# A minibinder against a Chloroflexota PIN-family protein

A tyrosine near the start of a target helix lay at the centre of this binding site, between an acidic helical face and a patch of prolines and isoleucines. The target was a putative toxin-antitoxin system toxin component of the PIN family, from a Chloroflexota bacterium.

Target sequence: MIRAFLDANVLVSGAIRPGGKPDQVIRRAGREFEWITSEYVVAEVVDVLARRRIQRKYQAQVSAEFRAGYSARIRELAEFVEPTRTISATSRDINDDPVLAQAADGHADYLVTGDLDLLTLGEFEGIQIVTPEQFLKILDAARED

Starting binder, 80 residues: MSIEEQLLAYFLEGYVGYDARQTLQLKRAGEIELAKRYASSLAERADDNFDEFEALIASGKASDKARESFREFVEVRKLQ

Modelled complex:
């Protein structure tokens, strides 16, 4: 089965924009691909959803109760990677290095992200770096086989 | 702990602690300029929470992992 690591920005977008491409990817996890993640990514999601900017605009959707429930549900649905690698500066945003290392530790086939620096890299150690829209097309093609 | 305190502890342990440990490993390996870049990036993400982290630790309710992560965060802040 396809193994995909979903970046924090995908999970954040999925929480605040129901029906968007990121949300569509998340809803197909488990059935069509193995969802790979890490404590690092989920902790980042929890923090981003708590930021004042997000709370001001989306408070009813991303309450403390929602954030706790979201992280608990991710833990139920995803395989968590235990990071073993030393990170490196292979991208222009140093926060993106942990995501690459963790995707590699998880033996992901795909890293799904909206981050342009990662997308510009395109591939890391055989891991294909794709947008949510591109990943939905990959899943659709696999379904037809 | 309250839900907000649990979420704060989770951020401290999972994100802040991870980045802090990686930064300190880079420093120990002699990658000083890279370690300083990582320290600066972590500060941008987490320094606003410093007082909240400190209160969490002072409460006596925090896990050993949270305490360790906070100590490492404080150490990384010295690289700036």
């Amino acid at each position: 089965m396809i193994r995909a690591f979903l970046d924090a920005n995908v999970l954040v977008s999925g929480a605040i924009r129901p029906g968007g491409k990121p949300d569509q990817v998340i809803r197909r996890a488990g059935r069509e691909f193995e969802w790979i993640t890490s404590e690092y990514v989920v902790a980042e999601v929890v923090d981003v959803l708590a930021r004042r900017r997000i709370q001001r605009k989306y408070q009813a959707q991303v309450s403390a109760e929602f954030r706790a429930g979201y992280s608990a549900r991710i833990r139920e649905l995803a395989e968590f990677v235990e990071p073993t690698r030393t990170i490196s500066a292979t991208s222009r945003d140093i926060n993106d290095d942990p995501v690459l290392a963790q995707a590699a530790d998880g033996h992901a086939d795909y890293l799904v992200t909206g981050d342009l620096d990662l997308l510009t890299l395109g591939e890391f150690e055989g891991i294909q770096i794709v947008t949510p829209e591109q990943f939905l097309k990959i899943l659709d093609a696999a379904r037809e086989d | 702990m309250s839900i907000e305190e649990q979420l704060l502890a989770y951020f401290l342990e999972g994100y802040v602690g991870y980045d802090a440990r990686q930064t300190l490993q880079l420093k120990r390996a002699g990658e000083i300029e890279l370690a300083k870049r990582y320290a600066s990036s972590l500060a941008e993400r987490a320094d606003d929470n410093f007082d909240e982290f400190e209160a969490l630790i002072a409460s006596g309710k925090a896990s050993d992992k949270a305490r360790e992560s906070f100590r490492e965060f404080v150490e990384v802040r010295k690289l700036q």

All structures and binding outcomes described here were computational estimates, and none was measured in an experiment.

The central tyrosine was target Y40. The binder's first helix ran across it, reaching from target A64 at one end to target I87 at the other, while the second helix met target E44, I87, I94, N95 and D97. Each variant carried one replacement and was compared with its parent, the best design up to that point.

## Around target Y40, I87 and P98

Y to H at position 38, in the binder's second helix, scored far below the parent. The tyrosine had rested against target I87 and I94 and formed a hydrogen bond with target D97. Histidine kept only the I87 contact, and binder D19 also stopped packing against target Y40. The smaller, more polar ring probably could not span both isoleucines and reach the aspartate.

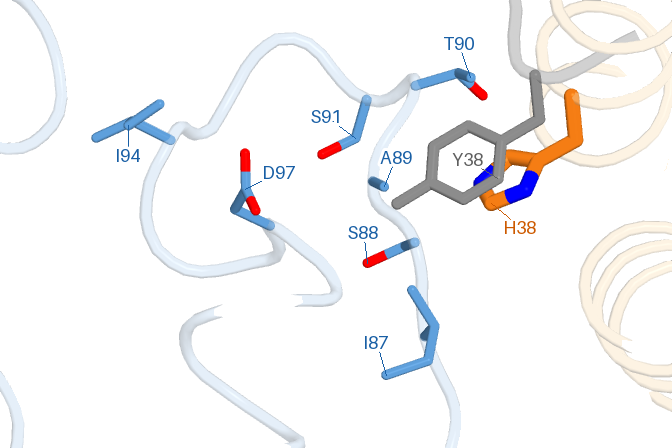
Y to H at binder position 38, with the old side chain in gray, the new one in orange and target residues, including I87, I94 and D97, in blue. These views use one predicted model apiece and draw its polar contacts as dashes; some don't hold up in repeat predictions, and the text doesn't count them.

Y to R at position 18, in the first helix, also scored far below the parent. Binder Y18 had nestled among target Y40, P83 and P98, whereas the arginine variant could not be placed reliably on the target. Tyrosine and proline rings offer good surfaces for an aromatic partner, and a flexible, charged side chain was probably a poor substitute.

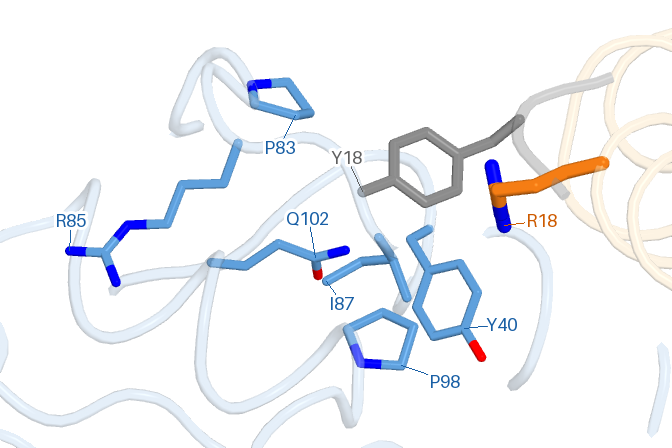
Y to R at binder position 18, beside target Y40, P83 and P98.

With Y to F at position 18, the variant scored level with the parent and was not kept. Phenylalanine lay against the same target residues, Y40, P83 and P98. Elsewhere, binder Q22 lost its hydrogen bond to the backbone of target I87, and binder R45 gained packing against target E44. In this parent, the ring appeared to matter more than its hydroxyl.

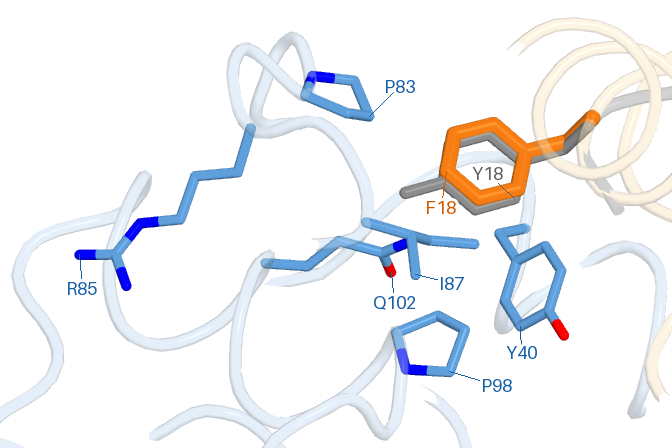
Y to F at binder position 18, with target Y40, P83, P98 and Q102.

## The central face and its neighbouring loops

G to N at position 14 scored above the parent and was carried forward. Glycine, in the binder's first helix, had only grazed target E39, Y40 and A43. Asparagine settled against E39, although binder Y10 lost contact with target V46. A neutral, polar side chain may have filled spare room beside the glutamate while remaining compatible with its charge.

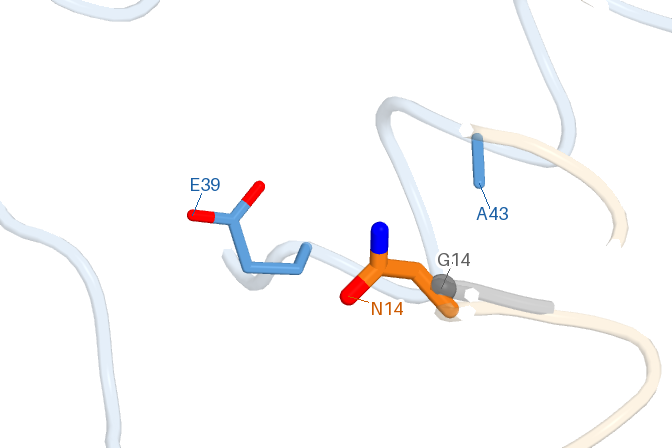
G to N at binder position 14, facing target E39 and A43.

R to Y at position 45 scored far below the new parent. From the second helix, the arginine had made a salt bridge with target E44 and a backbone hydrogen bond with target R51. The variant gave no trustworthy arrangement of the complex, so its contacts could not be compared. Losing the positive charge opposite E44 was a plausible cause, as was the bulk of the ring.

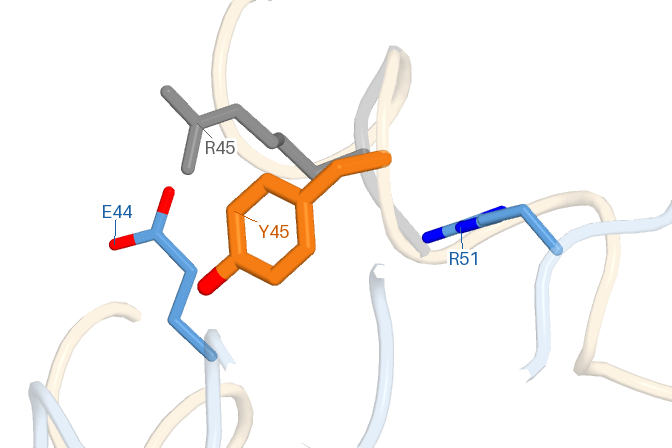
R to Y at binder position 45, overlaid on the parent's pose near target E44 and R51.

The variant with Y to S at position 18 scored far below the parent, and its position on the target was uncertain. Serine was presumably too small to cover target Y40, P83 and P98 as the tyrosine had. Taken with the arginine and phenylalanine variants, this suggested that the pocket favored an aromatic ring, for which neither length nor a hydroxyl could substitute.

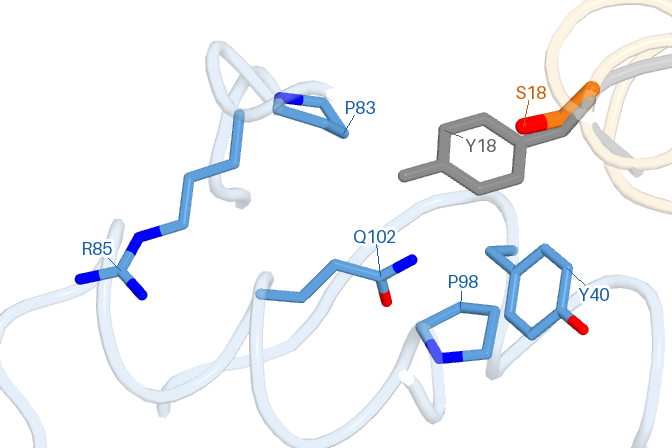
Y to S at binder position 18, overlaid on the parent's pose beside target Y40, P83 and P98.

N to H at position 14 scored about the same as the parent, so asparagine stayed. Histidine leaned on target E39 just as asparagine had, while binder R45 lost its salt bridge to target E44. Either polar side chain seemed able to occupy the space that glycine had left open. The result also cautioned against attributing the whole value of R45 to that salt bridge.

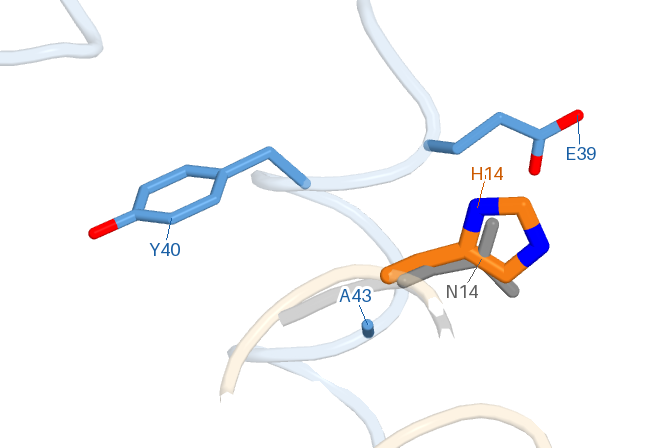
N to H at binder position 14, with target E39, Y40 and A43.

L to A at position 34, in the second helix, left the score essentially unchanged and was not adopted. Leucine had touched target R92, whereas alanine only brushed target A89, against which binder L26 now packed. The leucine contact was apparently dispensable, or else the new L26 contact made up for it.

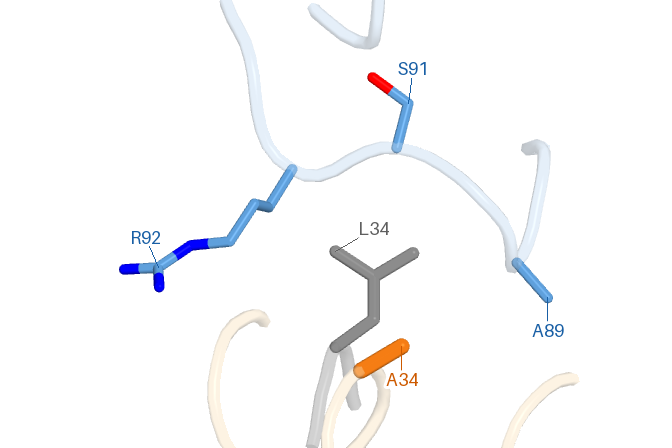
L to A at binder position 34, near target A89, S91 and R92.

## The target helices bearing V46 and A64

L to Y at position 7 scored below the parent. Leucine, early in the binder's first helix, had fitted between two target helices, touching V46 on one and A64, R67 and A68 on the other. Tyrosine retained only V46. Binder I3 came away from target A64 and E65, and binder E4 stopped packing on A64.

Hydrogen bonds gained elsewhere did not compensate: binder Y10 and Q22 reached the backbones of target E39 and R85, respectively, and binder Y38 reached target D97. The larger ring may have lifted this end of the helix off the target.

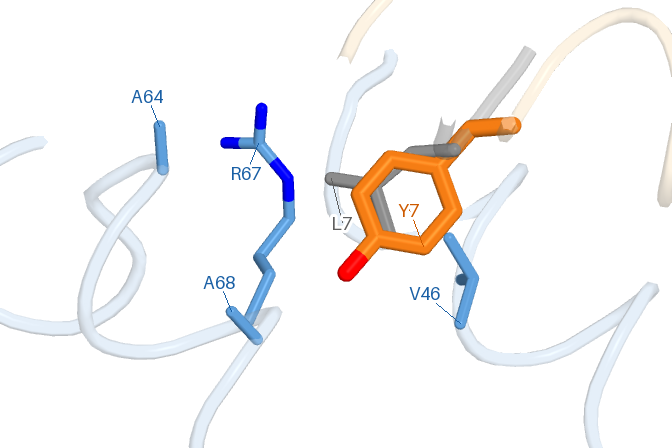
L to Y at binder position 7, among target V46, A64, R67 and A68.

L to T at position 7 likewise scored below the parent. Threonine also held only target V46, and binder I3 and E4 lost the same packing as in the tyrosine variant. Since a larger and a smaller side chain gave up the same contacts, leucine's particular shape and nonpolar surface probably helped seat its neighbours as well.

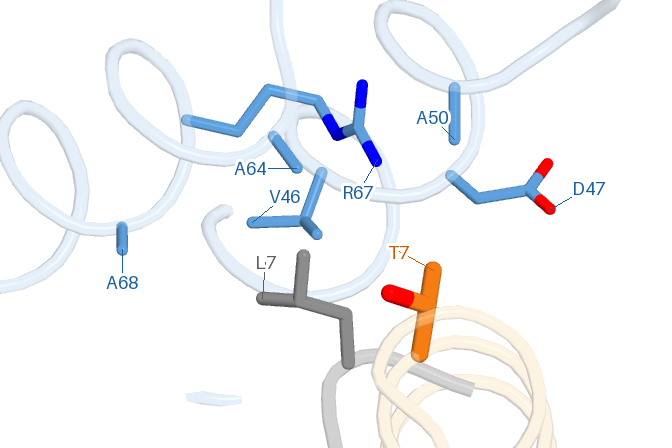
L to T at binder position 7, with target V46, A64, R67 and A68.

For Y to F at position 10, the score fell below the parent's. The tyrosine had hydrogen-bonded to target E39 and lain across E39, V42 and A43. Phenylalanine kept V42 and A43 and added target V46 and R75, but lost both interactions with E39. The hydroxyl therefore seemed useful here, although the same replacement had been tolerated at binder position 18.

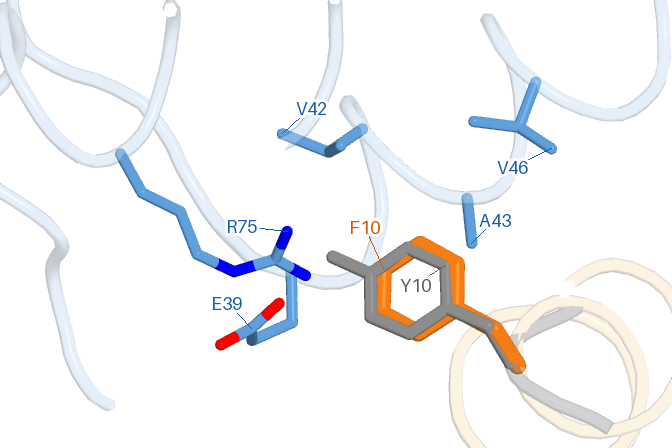
Y to F at binder position 10, against target E39, V42, A43, V46 and R75.

Y to L at position 15 scored on a par with the parent, which was retained. Leucine preserved the tyrosine's contacts with target Y40 and E44 and also reached target A43. This position appeared to accept a sizeable hydrophobic side chain whether or not it was aromatic.

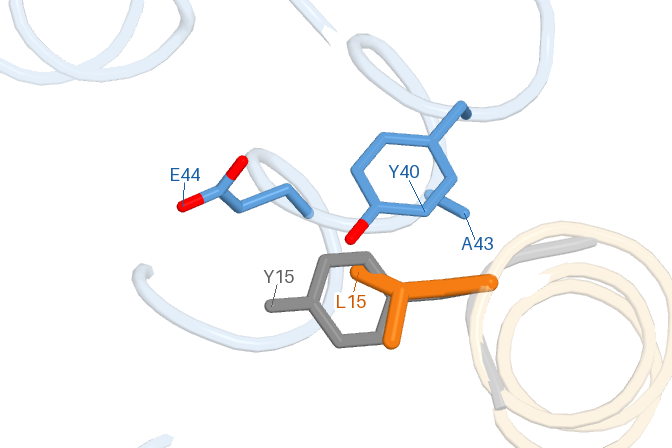
Y to L at binder position 15, next to target Y40, A43 and E44.

E to H at position 4 scored below the parent. The glutamate had rested on target A64 and formed a salt bridge with target R67, but histidine made no lasting contact. Histidine is mostly uncharged at neutral pH, so the lost attraction to R67 was a likely explanation.

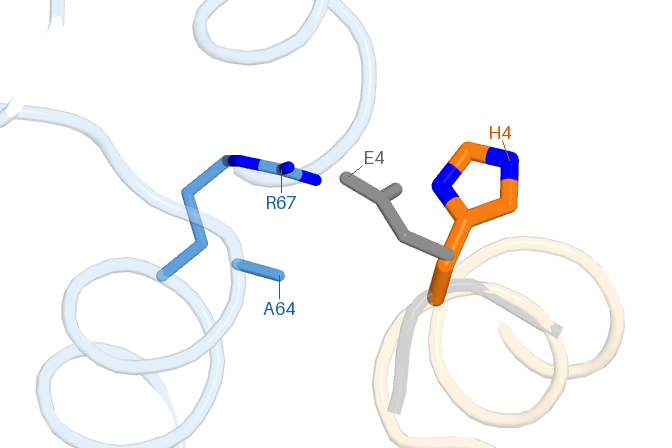
E to H at binder position 4, opposite target A64 and R67.

## Along the target from Y40 to R51

D to N at position 48, in the second helix, scored level with the parent and was set aside. Neither side chain stayed in contact with the target. Removing a negative charge here appeared to matter little, despite the nearby target arginines.

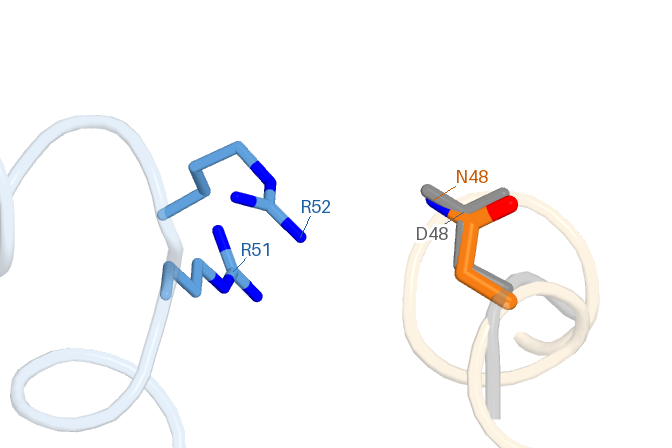
D to N at binder position 48, near target R51 and R52.

D to G at position 19 scored above the parent, and this variant, which also carried N14, became the new parent. The aspartate had packed against target Y40 and hydrogen-bonded to it, while glycine had no persistent contact. Hydrogen bonds appeared elsewhere instead: binder Y18 to target Q102, binder Q22 to the backbone of target R85, and binder Y38 to target D97, a bond also seen in the starting design.

Glycine usually destabilizes a helix, so the benefit was probably indirect. Removing the side chain may have let the surrounding residues settle more favorably against the target.

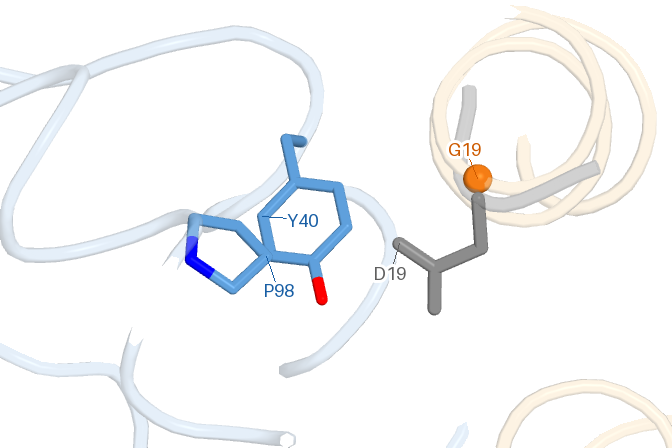
D to G at binder position 19, beside target Y40 and P98.

F to Y at position 11 scored about even with this parent and was not taken up. The ring remained against target D47, and the added hydroxyl formed hydrogen bonds with D47 and target R51. Binder R45 gained a backbone hydrogen bond with R51, while binder Y18 lost its bond to target Q102. These changes may have offset one another, and exposed hydrogen bonds often add little because they replace bonds to water.

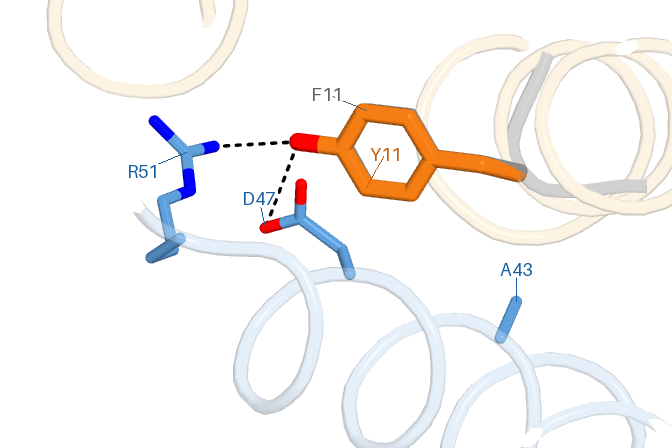
F to Y at binder position 11, with target A43, D47 and R51.

R to D at position 45 scored far below the parent. Arginine had packed against target E44 and formed a salt bridge with it, despite lying near the similarly charged target R51. Aspartate made only glancing contact with target D47 and R51. Farther away, binder Y18 lost its hydrogen bond to target Q102, and binder Q22 lost those to the backbones of target R85 and I87. A short acid near E44 and D47 was probably repelled, which may have shifted the whole binder.

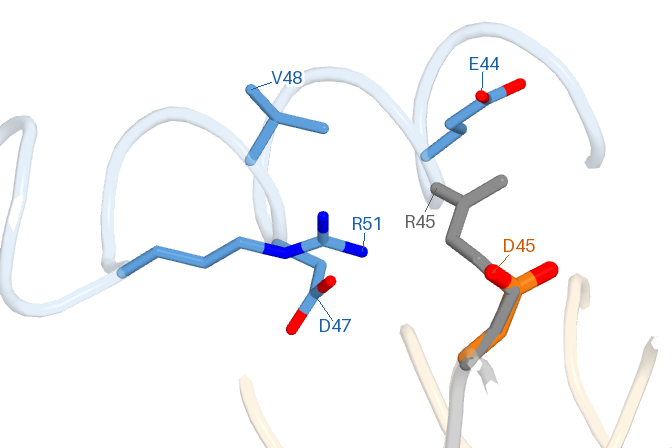
R to D at binder position 45, among target E44, D47, V48 and R51.

## The whole interface

The best design combined G to N at position 14 with D to G at position 19. It scored far above the starting design in predicted binding, and its interface was modelled with confidence. In that model, binder Q25 also hydrogen-bonded to target T86, and binder L26 lay against target T86 and I87.

Final binder: MSIEEQLLAYFLENYVGYGARQTLQLKRAGEIELAKRYASSLAERADDNFDEFEALIASGKASDKARESFREFVEVRKLQ

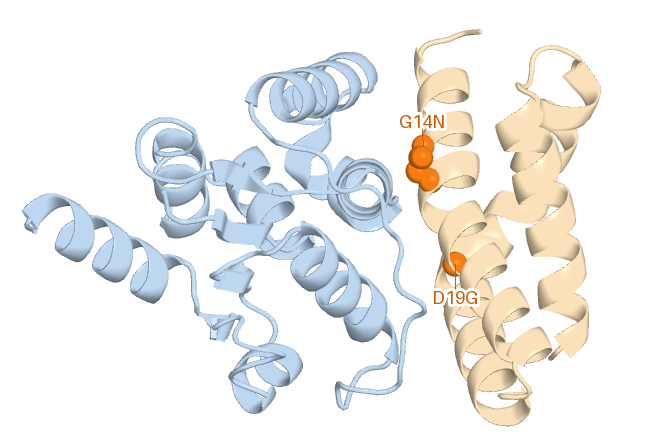
The final complex, with the target in pale blue, the binder in pale orange and the replacements at binder positions 14 and 19 as orange spheres.

The predictions favored a binder anchored by aromatic residues at positions 10, 18 and 38. Position 18 called for a ring among target Y40, P83 and P98. Phenylalanine matched tyrosine there, though it was tried only before G19 brought the hydrogen bond to target Q102. Tyrosine was preferred to phenylalanine at position 10 and to histidine at position 38, probably because it combined packing with a hydrogen bond to target E39 or D97.

They also favored leucine at binder position 7, between target V46 and A64, and complementary charges, with binder E4 facing target R67 and binder R45 facing target E44. Near the centre, position 14 suited asparagine or histidine, and position 19 did better with glycine than with aspartate. Positions 11, 15, 34 and 48 tolerated the single replacement tried at each.

On these predictions, the choices to avoid were arginine or serine at position 18, histidine at 4 or 38, tyrosine or aspartate at 45, a bulky ring or a small polar residue at 7, and loss of the hydroxyl at 10.